Interviewer: What surface of the target does the binder cover?

Designer: The target is a Nudix hydrolase domain-containing protein from the Patescibacteria group. The binder, a nanobody, covers the start of a helix, the neighboring strands and several loops, where hydrophobic side chains lie among charged ones. All structures and binding effects discussed here are computed predictions, not measurements.

Interviewer: The target sequence is: MSKFQKIESIGIVLLNAQNKVLVVFKKMTRVWEYPQGTREVNEDPLETLKREVAEETNIKNFRLVKDFCKKTYYRFSRDKELFDKTVTYFLGMTNEEVKLSEEHEQYRWCSFEEANRLFRHENHKKVLEAVVKRLGQPLIYLD

The starting nanobody is: DVQLQASGGGSVQAGGSLRLSCVASQNIDDFEFMGWYRQVPGSQRERVALILNGATFYAGSVEGRFTISRDNAKNSIYLQMNNLKPEDSAVYYCRAYRREAYWGQGTQVTVSS

Modelled complex:
């Protein structure tokens, strides 16, 4: 009898004033990814997003782009347990500088081409593609 | 001044369905997110469903049974509640958020065995 434990995570594609994408290098898995984190009990998704971004990057202020979200799904196993993970990605803009947490070894502000080359997971590449399509339209922010 | 008017509550037997409506006094595109919460007397208000930028989020206890939706033309969000259980009985509140929270007055849902 297989039961998958559900993990709901919130992530963000953050752009700076030069339209570079923030990617972070996670020490434990040694992969480049977008900032993301798991929802805590009783958190709204926006609260999770603000907390995770601040914890990982020390960026406290960013503006969300209206009418963008991209969900990704994947399953994995760890320690003989099965997981069904959903990550919902939003798009945001910031002018703040990064100060990494100790959990991450490196960060990079990348062009979209550089980010695509750094990502190993197809889901991250699909999110990037969705962002490029969204940026082809006028930006309206959630303020 | 933001006003939210929730309606559609009522009494239903277990296994039944109800649809809640929440009408906002202004364009719902102005809010960062909207959603439904519920409260049983003596307990904390519980998150039921949210919409943020078109993404929907559900409490585990209602996932697969409840569906949140929005209709921008009517300045409304809805909660379709199917396969209702007695533990779903509560006052249901509509919430909208922009820099601060705005709450509707609530609508009672009662599910009998």
């Amino acid at each position: 009898m297989s039961k998958f434990q559900k993990i709901e995570s919130i992530g963000i594609v953050l752009l700076n004033a030069q339209n570079k994408v923030l990617v972070v290098f996670k020490k434990m898995t040694r992969v480049w990814e977008y900032p993301q984190g798991t929802r805590e009990v009783n958190e709204d998704p926006l609260e999770t997003l603000k907390r995770e971004v601040a914890e990982e990057t020390n960026i406290k202020n960013f503006r969300l782009v209206k009418d963008f979200c991209k969900k990704t799904y994947y399953r994995f196993s760890r320690d003989k347990e099965l997981f069904d993970k959903t990550v919902t990605y939003f798009l945001g803009m910031t002018n703040e500088e990064v100060k990494l947490s100790e959990e991450h070894e490196q960060y990079r502000w990348c062009s979209f081409e550089e980010a695509n080359r750094l990502f190993r997971h197809e889901n991250h590449k699909k999110v990037l593609e969705a962002v490029v399509k969204r940026l082809g339209q006028p930006l309206i922010y959630l303020d | 001044d933001v006003q939210l008017q929730a309606s559609g509550g009522g009494s239903v037997q277990a296994g039944g369905s109800l649809r809640l409506s929440c009408v906002a006094s202004q364009n719902i595109d102005d809010f960062e997110f909207m959603g439904w919460y519920r409260q049983v007397p003596g307990s904390q208000r519980e998150r039921v469903a949210l919409i943020l930028n078109g993404a929907t989020f559900y409490a585990g206890s209602v996932e697969g049974r409840f569906t949140i939706s929005r209709d921008n033309a009517k300045n409304s969000i809805y909660l379709q509640m199917n396969n209702l259980k007695p533990e779903d009985s509560a006052v249901y509140y509509c919430r909208a958020y922009r820099r601060e929270a705005y709450w509707g007055q609530g609508t009672q849902v009662t599910v009998s065995s």

Numbering runs sequentially along each chain, with no antibody scheme. What happens in the first trial, E32V/F57L?

Designer: The binder's Glu32, in CDR1, touches target Leu46, while its Phe57, in CDR2, rests against target Ile10, Pro45, Thr88 and Phe90. Computed binding goes down, so the start remains the incumbent, the best design so far. No reliable pose emerges. Leucine may fill the ring's space poorly, though either mutation could be responsible.

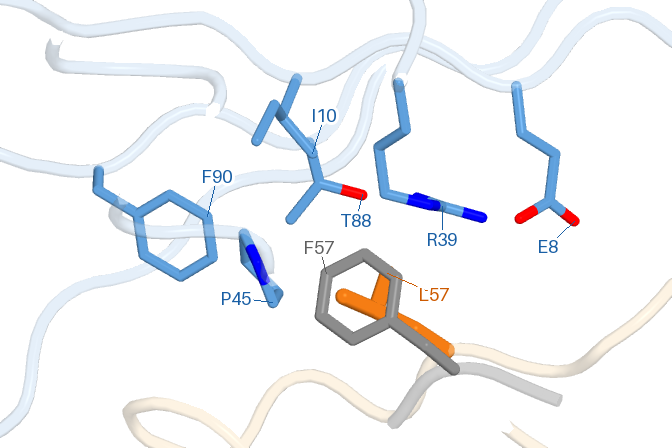
F57L, with the old side chain gray, the new one orange, and target residues including Ile10, Pro45 and Phe90 blue. In every panel, a dashed line is a polar contact in that particular model; the text counts only contacts that most of the models share.

Interviewer: What about N53M/F57L?

Designer: This pairs the same ring replacement with a change at CDR2's Asn53, which hydrogen-bonds to the target backbone at Val65 and Asp67. The calculation strongly disfavors it and gives no dependable pose. Methionine lacks asparagine's amide, so losing those bonds plausibly adds to the damage.

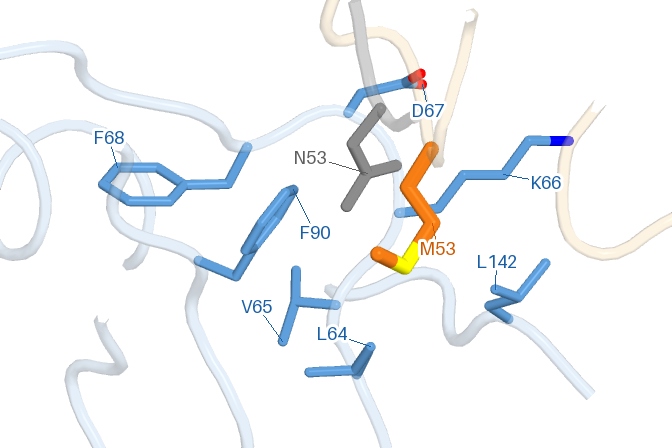
N53M beside target Val65, Lys66, Asp67 and Phe90.

Interviewer: And D29Y/R98D?

Designer: In CDR1, Asp29 hydrogen-bonds through its backbone to target Lys66; in CDR3, Arg98 bonds to the backbone of target Asp143. Computed binding is essentially unchanged, and the incumbent stays. Tyr29 keeps the backbone bond, adds one to target Asp67 and touches target Ile140. Asp98 has no lasting partner, and framework Tyr37 and Arg47 lose their bonds to target Asp44. Gains and losses may cancel.

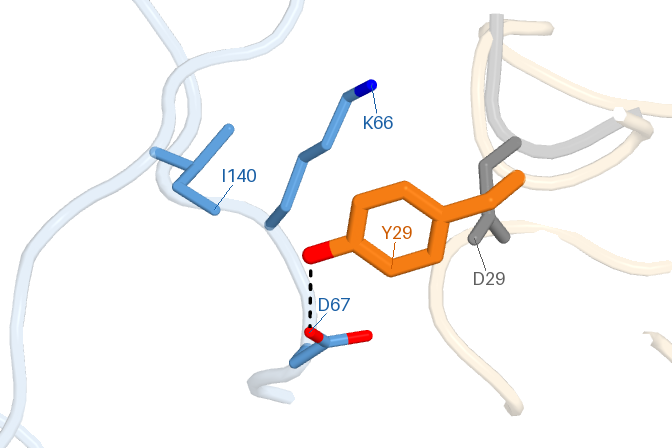
D29Y with target Lys66, Asp67 and Ile140.

Interviewer: How does F31V/R98G fare?

Designer: CDR1's Phe31 only grazes target Leu142, and Arg98 has its bond to target Asp143. The variant is a much poorer predicted binder, with no convincing placement. Phe31 might support its own loop, and glycine might loosen CDR3, but the contacts alone don't explain so large a drop.

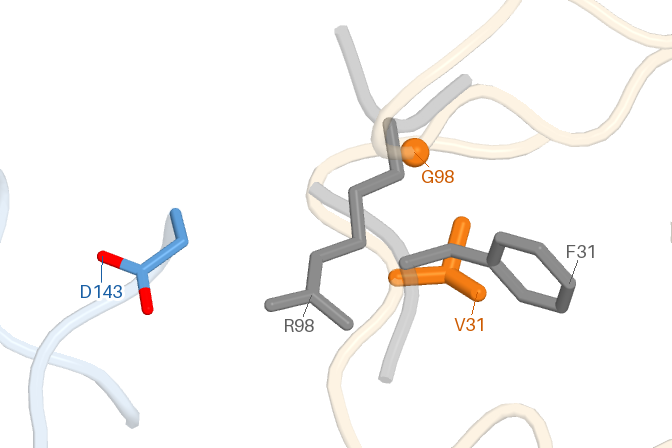
F31V/R98G with target Asp143.

Interviewer: What does E32V/T56I do?

Designer: Glu32 lies against target Leu46, and the backbone of CDR2's Thr56 bonds to target Lys71. The modelled interaction gets stronger, making this the incumbent. Val32 now meets target Leu142, as does binder Asn53, and binder Tyr97 reaches target Leu46. Ile56 only brushes target Lys71. Valine probably suits the nearby leucines better than a charge does, though neither mutation is isolated. This also points to F57L as the likelier problem in the first trial.

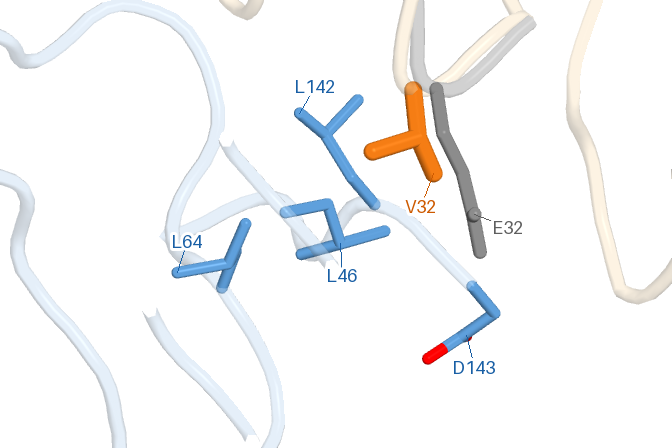
E32V with target Leu46, Leu64, Leu142 and Asp143.

Interviewer: From there, what about N53W/F57Y?

Designer: Asn53 now bonds to the target backbone at Val65, Asp67 and Phe68, while Phe57 covers the patch around target Ile10 and Pro45. Computed binding falls sharply, and the pose is uncertain. Tryptophan is probably too bulky for the amide's site, and tyrosine's hydroxyl may be awkward to bury.

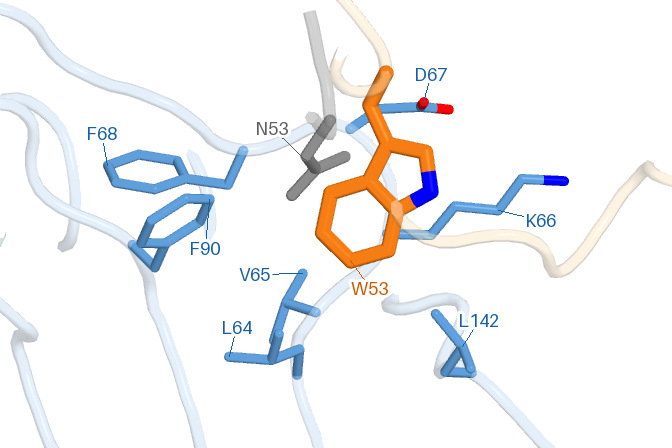
N53W beside target Val65, Asp67, Phe68 and Phe90.

Interviewer: And N53I/R99H?

Designer: Alongside Asn53 and its bonds, this changes CDR3's Arg99, which pairs backbone to backbone with target Asp143. It is heavily disfavored by the calculation, with no trustworthy pose. Histidine could in principle keep a backbone pairing, so suspicion falls on isoleucine, whose side chain cannot hydrogen-bond.

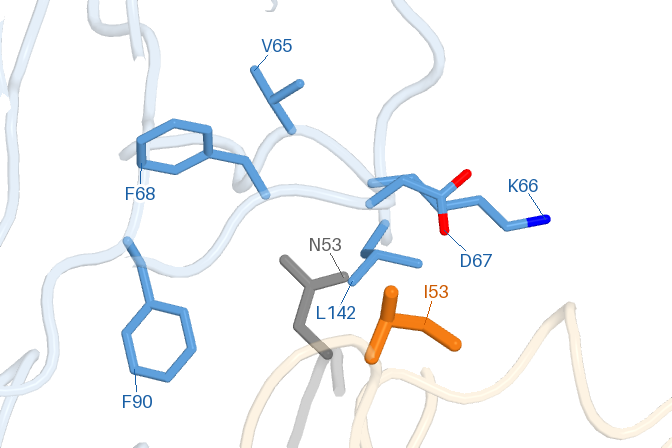
N53I laid onto the incumbent's pose, near target Val65, Asp67 and Phe68.

Interviewer: What happens with R95W/Y97F in CDR3?

Designer: Arg95 forms a salt bridge with target Asp44, and Tyr97 leans on target Leu46. The modelled interaction becomes far weaker, leaving no clear arrangement to inspect. Trading a salt bridge for a bulky neutral ring seems costlier than removing a hydroxyl, but the trial doesn't separate them.

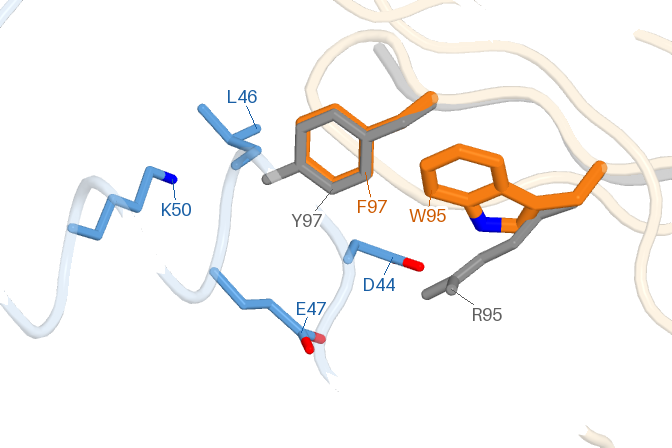
R95W/Y97F laid onto the incumbent's pose, near target Asp44 and Leu46.

Interviewer: How about F33L/N53F?

Designer: CDR1's Phe33 contacts target Asp44 and Leu46, and Asn53 holds the target backbone around Asp67. Computed binding drops steeply, and the nanobody cannot be placed reliably. A phenyl ring cannot supply the amide's bonds, which is the likely cause; leucine's share is unknown.

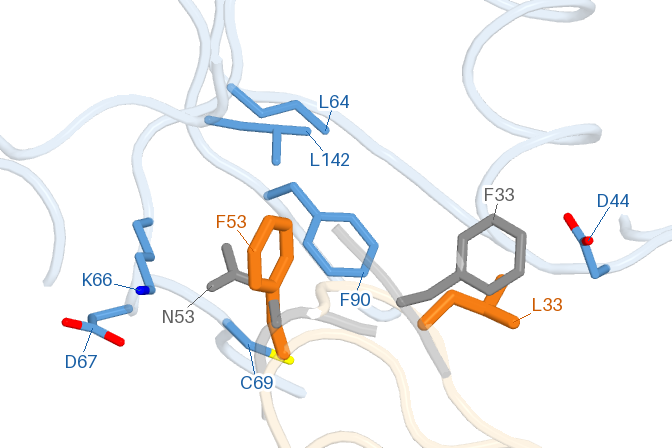
F33L/N53F with target Asp44, Lys66, Asp67 and Phe90.

Interviewer: And F33E/L52V?

Designer: Phe33 has those same contacts, while CDR2's Leu52 touches target Pro45, Leu46 and Phe90. The calculation favors this pair, and both mutations carry forward. Val52 keeps target Pro45 and Leu46 but loses Phe90. Glu33 sits near target Asp44, where like charges should repel. Framework Arg47 gains a bond to the backbone of target Asn42, but other contacts disappear, so the interface doesn't readily explain the gain.

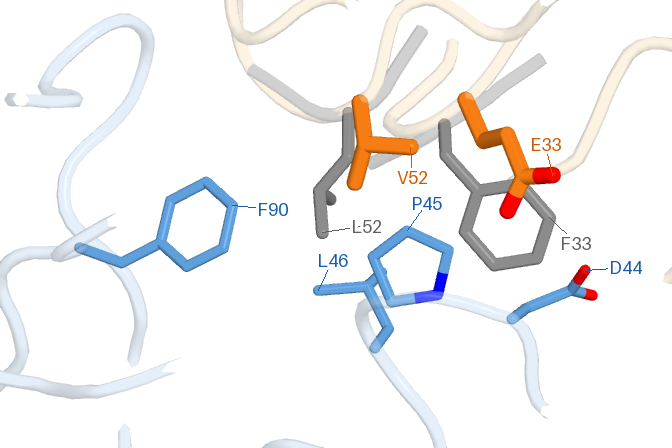
F33E/L52V with target Asp44, Pro45, Leu46 and Phe90.

Interviewer: What does E33F/F57M do to that incumbent?

Designer: Glu33 neighbors target Asp44, and Phe57 touches target Glu8, Ile10, Pro45 and Thr88. The result is a poorer predicted binder. Phe33 regains its earlier contacts and removes the charge pairing, while Met57 loses target Glu8. A flexible chain may cover that surface less well than a ring, and undoing Glu33 may also cost something.

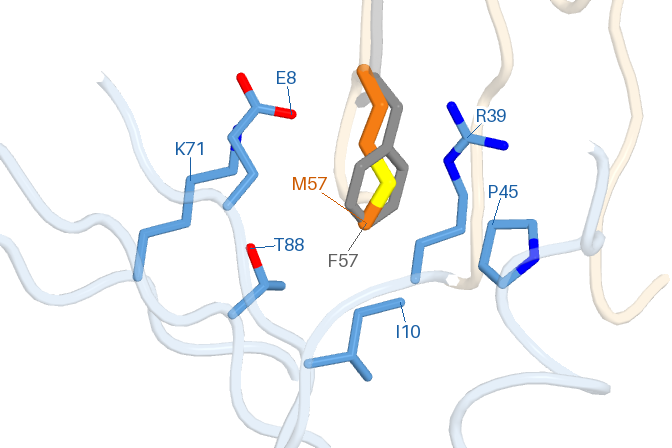
F57M among target Glu8, Ile10, Pro45 and Thr88.

Interviewer: What about A55Q/I56E?

Designer: In CDR2, Ala55 nestles against target Cys69 and Phe90, and in this incumbent Ile56 bonds through its backbone to target Lys71. The modelled interaction weakens greatly, with no settled pose. Glutamine may not fit where a methyl group does, although the added charge could contribute.

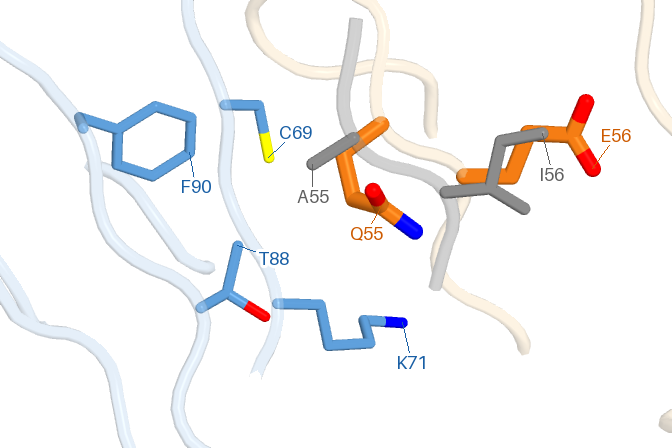
A55Q/I56E with target Cys69, Lys71, Thr88 and Phe90.

Interviewer: And L50Y/R98F?

Designer: CDR2's Leu50 touches target Pro45, and Arg98 bonds to the backbone of target Asp143. Computed binding goes down. Tyr50 keeps the proline contact and hydrogen-bonds to target Arg39, but Phe98 finds no stable partner. Salt bridges from binder Asp29 to target Lys66 and from binder Arg95 to target Asp44 also vanish, probably outweighing the new bond.

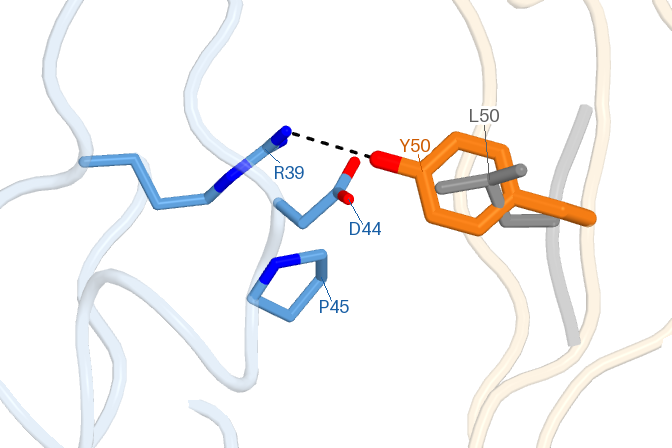
L50Y with target Arg39, Asp44 and Pro45.

Interviewer: How does N53L/F57M come out?

Designer: Asn53 bonds to the target backbone at Val65 and Asp67, and Phe57 covers the patch around target Ile10. This is a far poorer predicted binder, without a credible pose. Leucine is close to asparagine in size, which suggests that polarity matters at this position, though Met57 may share the blame.

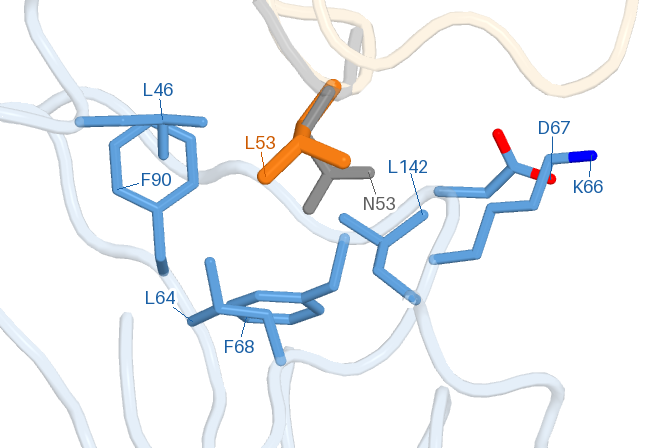
N53L beside target Lys66, Asp67, Phe68 and Phe90.

Interviewer: What about D29W/N53R?

Designer: Asp29 forms a salt bridge with target Lys66 while lying near target Asp67, and Asn53 has its usual bonds. The pair is strongly disfavored by the calculation, and its placement is unresolved. Arginine can donate hydrogen bonds but is probably too long to stand in for asparagine, and tryptophan cannot keep the salt bridge.

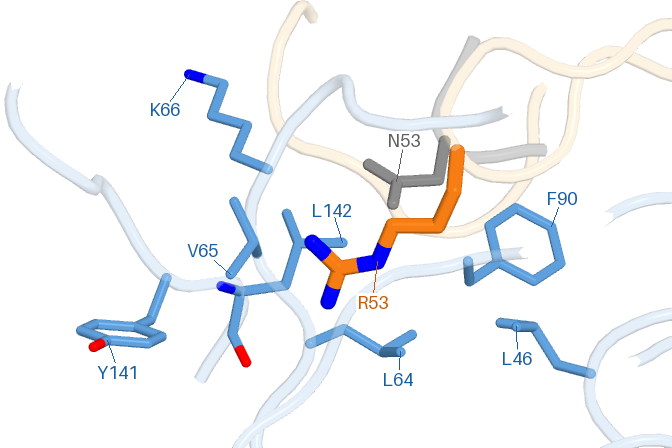
N53R laid onto the incumbent's pose, near target Val65, Lys66, Phe90 and Leu142.

Interviewer: And V52F/R99N?

Designer: Val52 touches target Pro45 and Leu46, and Arg99 bonds to the backbone of target Asp143. The modelled interaction holds about level, so the incumbent stays. Phe52 extends to target Leu64 and Phe90, whereas Asn99 makes no persistent contact. Extra hydrophobic packing may offset the lost bond.

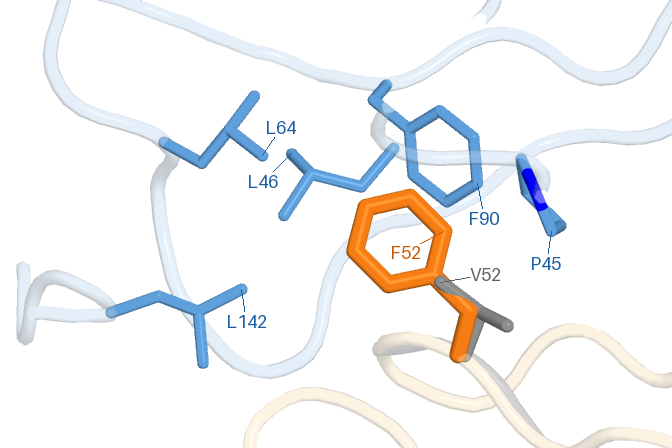
V52F among target Pro45, Leu46, Leu64 and Phe90.

Interviewer: What happens with E33Y/E100R?

Designer: Glu33 is near target Asp44, while CDR3's Glu100 has no regular contact with the target. Computed binding goes down a long way. Yet Tyr33 hydrogen-bonds to target Asp44, binder Arg47 gains a salt bridge to target Glu8, and Arg100 remains unengaged. These contacts don't account for the loss; an effect on the binder's own loops is possible.

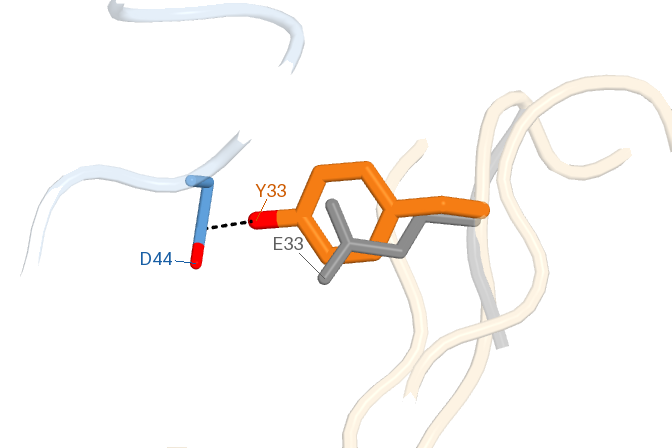
E33Y beside target Asp44.

Interviewer: And V52L/G54N?

Designer: Val52 rests on target Pro45 and Leu46, and its CDR2 neighbor Gly54 scarcely reaches target Cys69. Computed binding rises greatly, and this becomes the incumbent. The restored Leu52 recovers target Phe90, Asn54 hydrogen-bonds to target Asp67, and binder Glu33 gains a bond to the backbone of target Leu46. Fuller packing and added polar contacts plausibly both help, but neither mutation is tested alone.

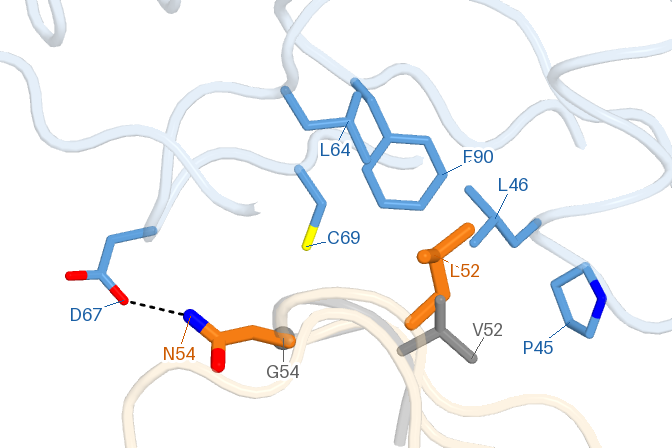
V52L/G54N with target Pro45, Leu46, Asp67, Cys69 and Phe90.

Interviewer: Which design is best overall?

Designer: That one, a far better predicted binder than the start, with a confidently modelled interface. It carries E32V/F33E/G54N/T56I, and its sequence is: DVQLQASGGGSVQAGGSLRLSCVASQNIDDFVEMGWYRQVPGSQRERVALILNNAIFYAGSVEGRFTISRDNAKNSIYLQMNNLKPEDSAVYYCRAYRREAYWGQGTQVTVSS

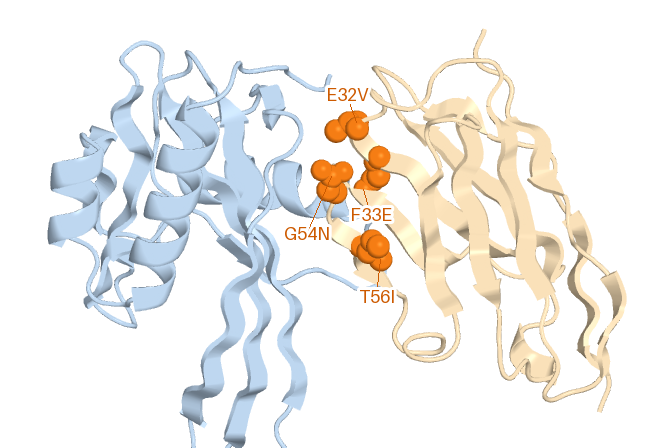
The final complex, with the target pale blue, the binder pale orange and side chains that differ from the start as orange spheres.

Interviewer: So what does this target want from a binder?

Designer: The predictions favor a CDR2 that combines hydrophobic packing with well-placed amides. The binder's Leu50, Leu52, small Ala55 and aromatic Phe57 cover the surface around target Pro45 and Phe90, with some latitude in size at position 52. Binder Asn53 bonds to the target backbone at Val65, Asp67 and Phe68, and binder Asn54 adds a bond to target Asp67.

Around that core, they favor binder Arg47, Arg95 and Tyr37 facing target Asp44, binder Asp29 opposite target Lys66, and binder Val32 against target Leu142. Glutamate at binder position 33 features in the best designs despite the nearby acid, perhaps because it can bond to the backbone at the start of the target's helix.

Since the mutations come in pairs, individual preferences remain inferences. The clearest is to keep Asn53, as every variant replacing it is a far poorer predicted binder. The calculation also disfavors variants that replace Phe57, enlarge Ala55 or give up the Arg95 salt bridge, and an added hydrogen bond is no assurance of stronger computed binding.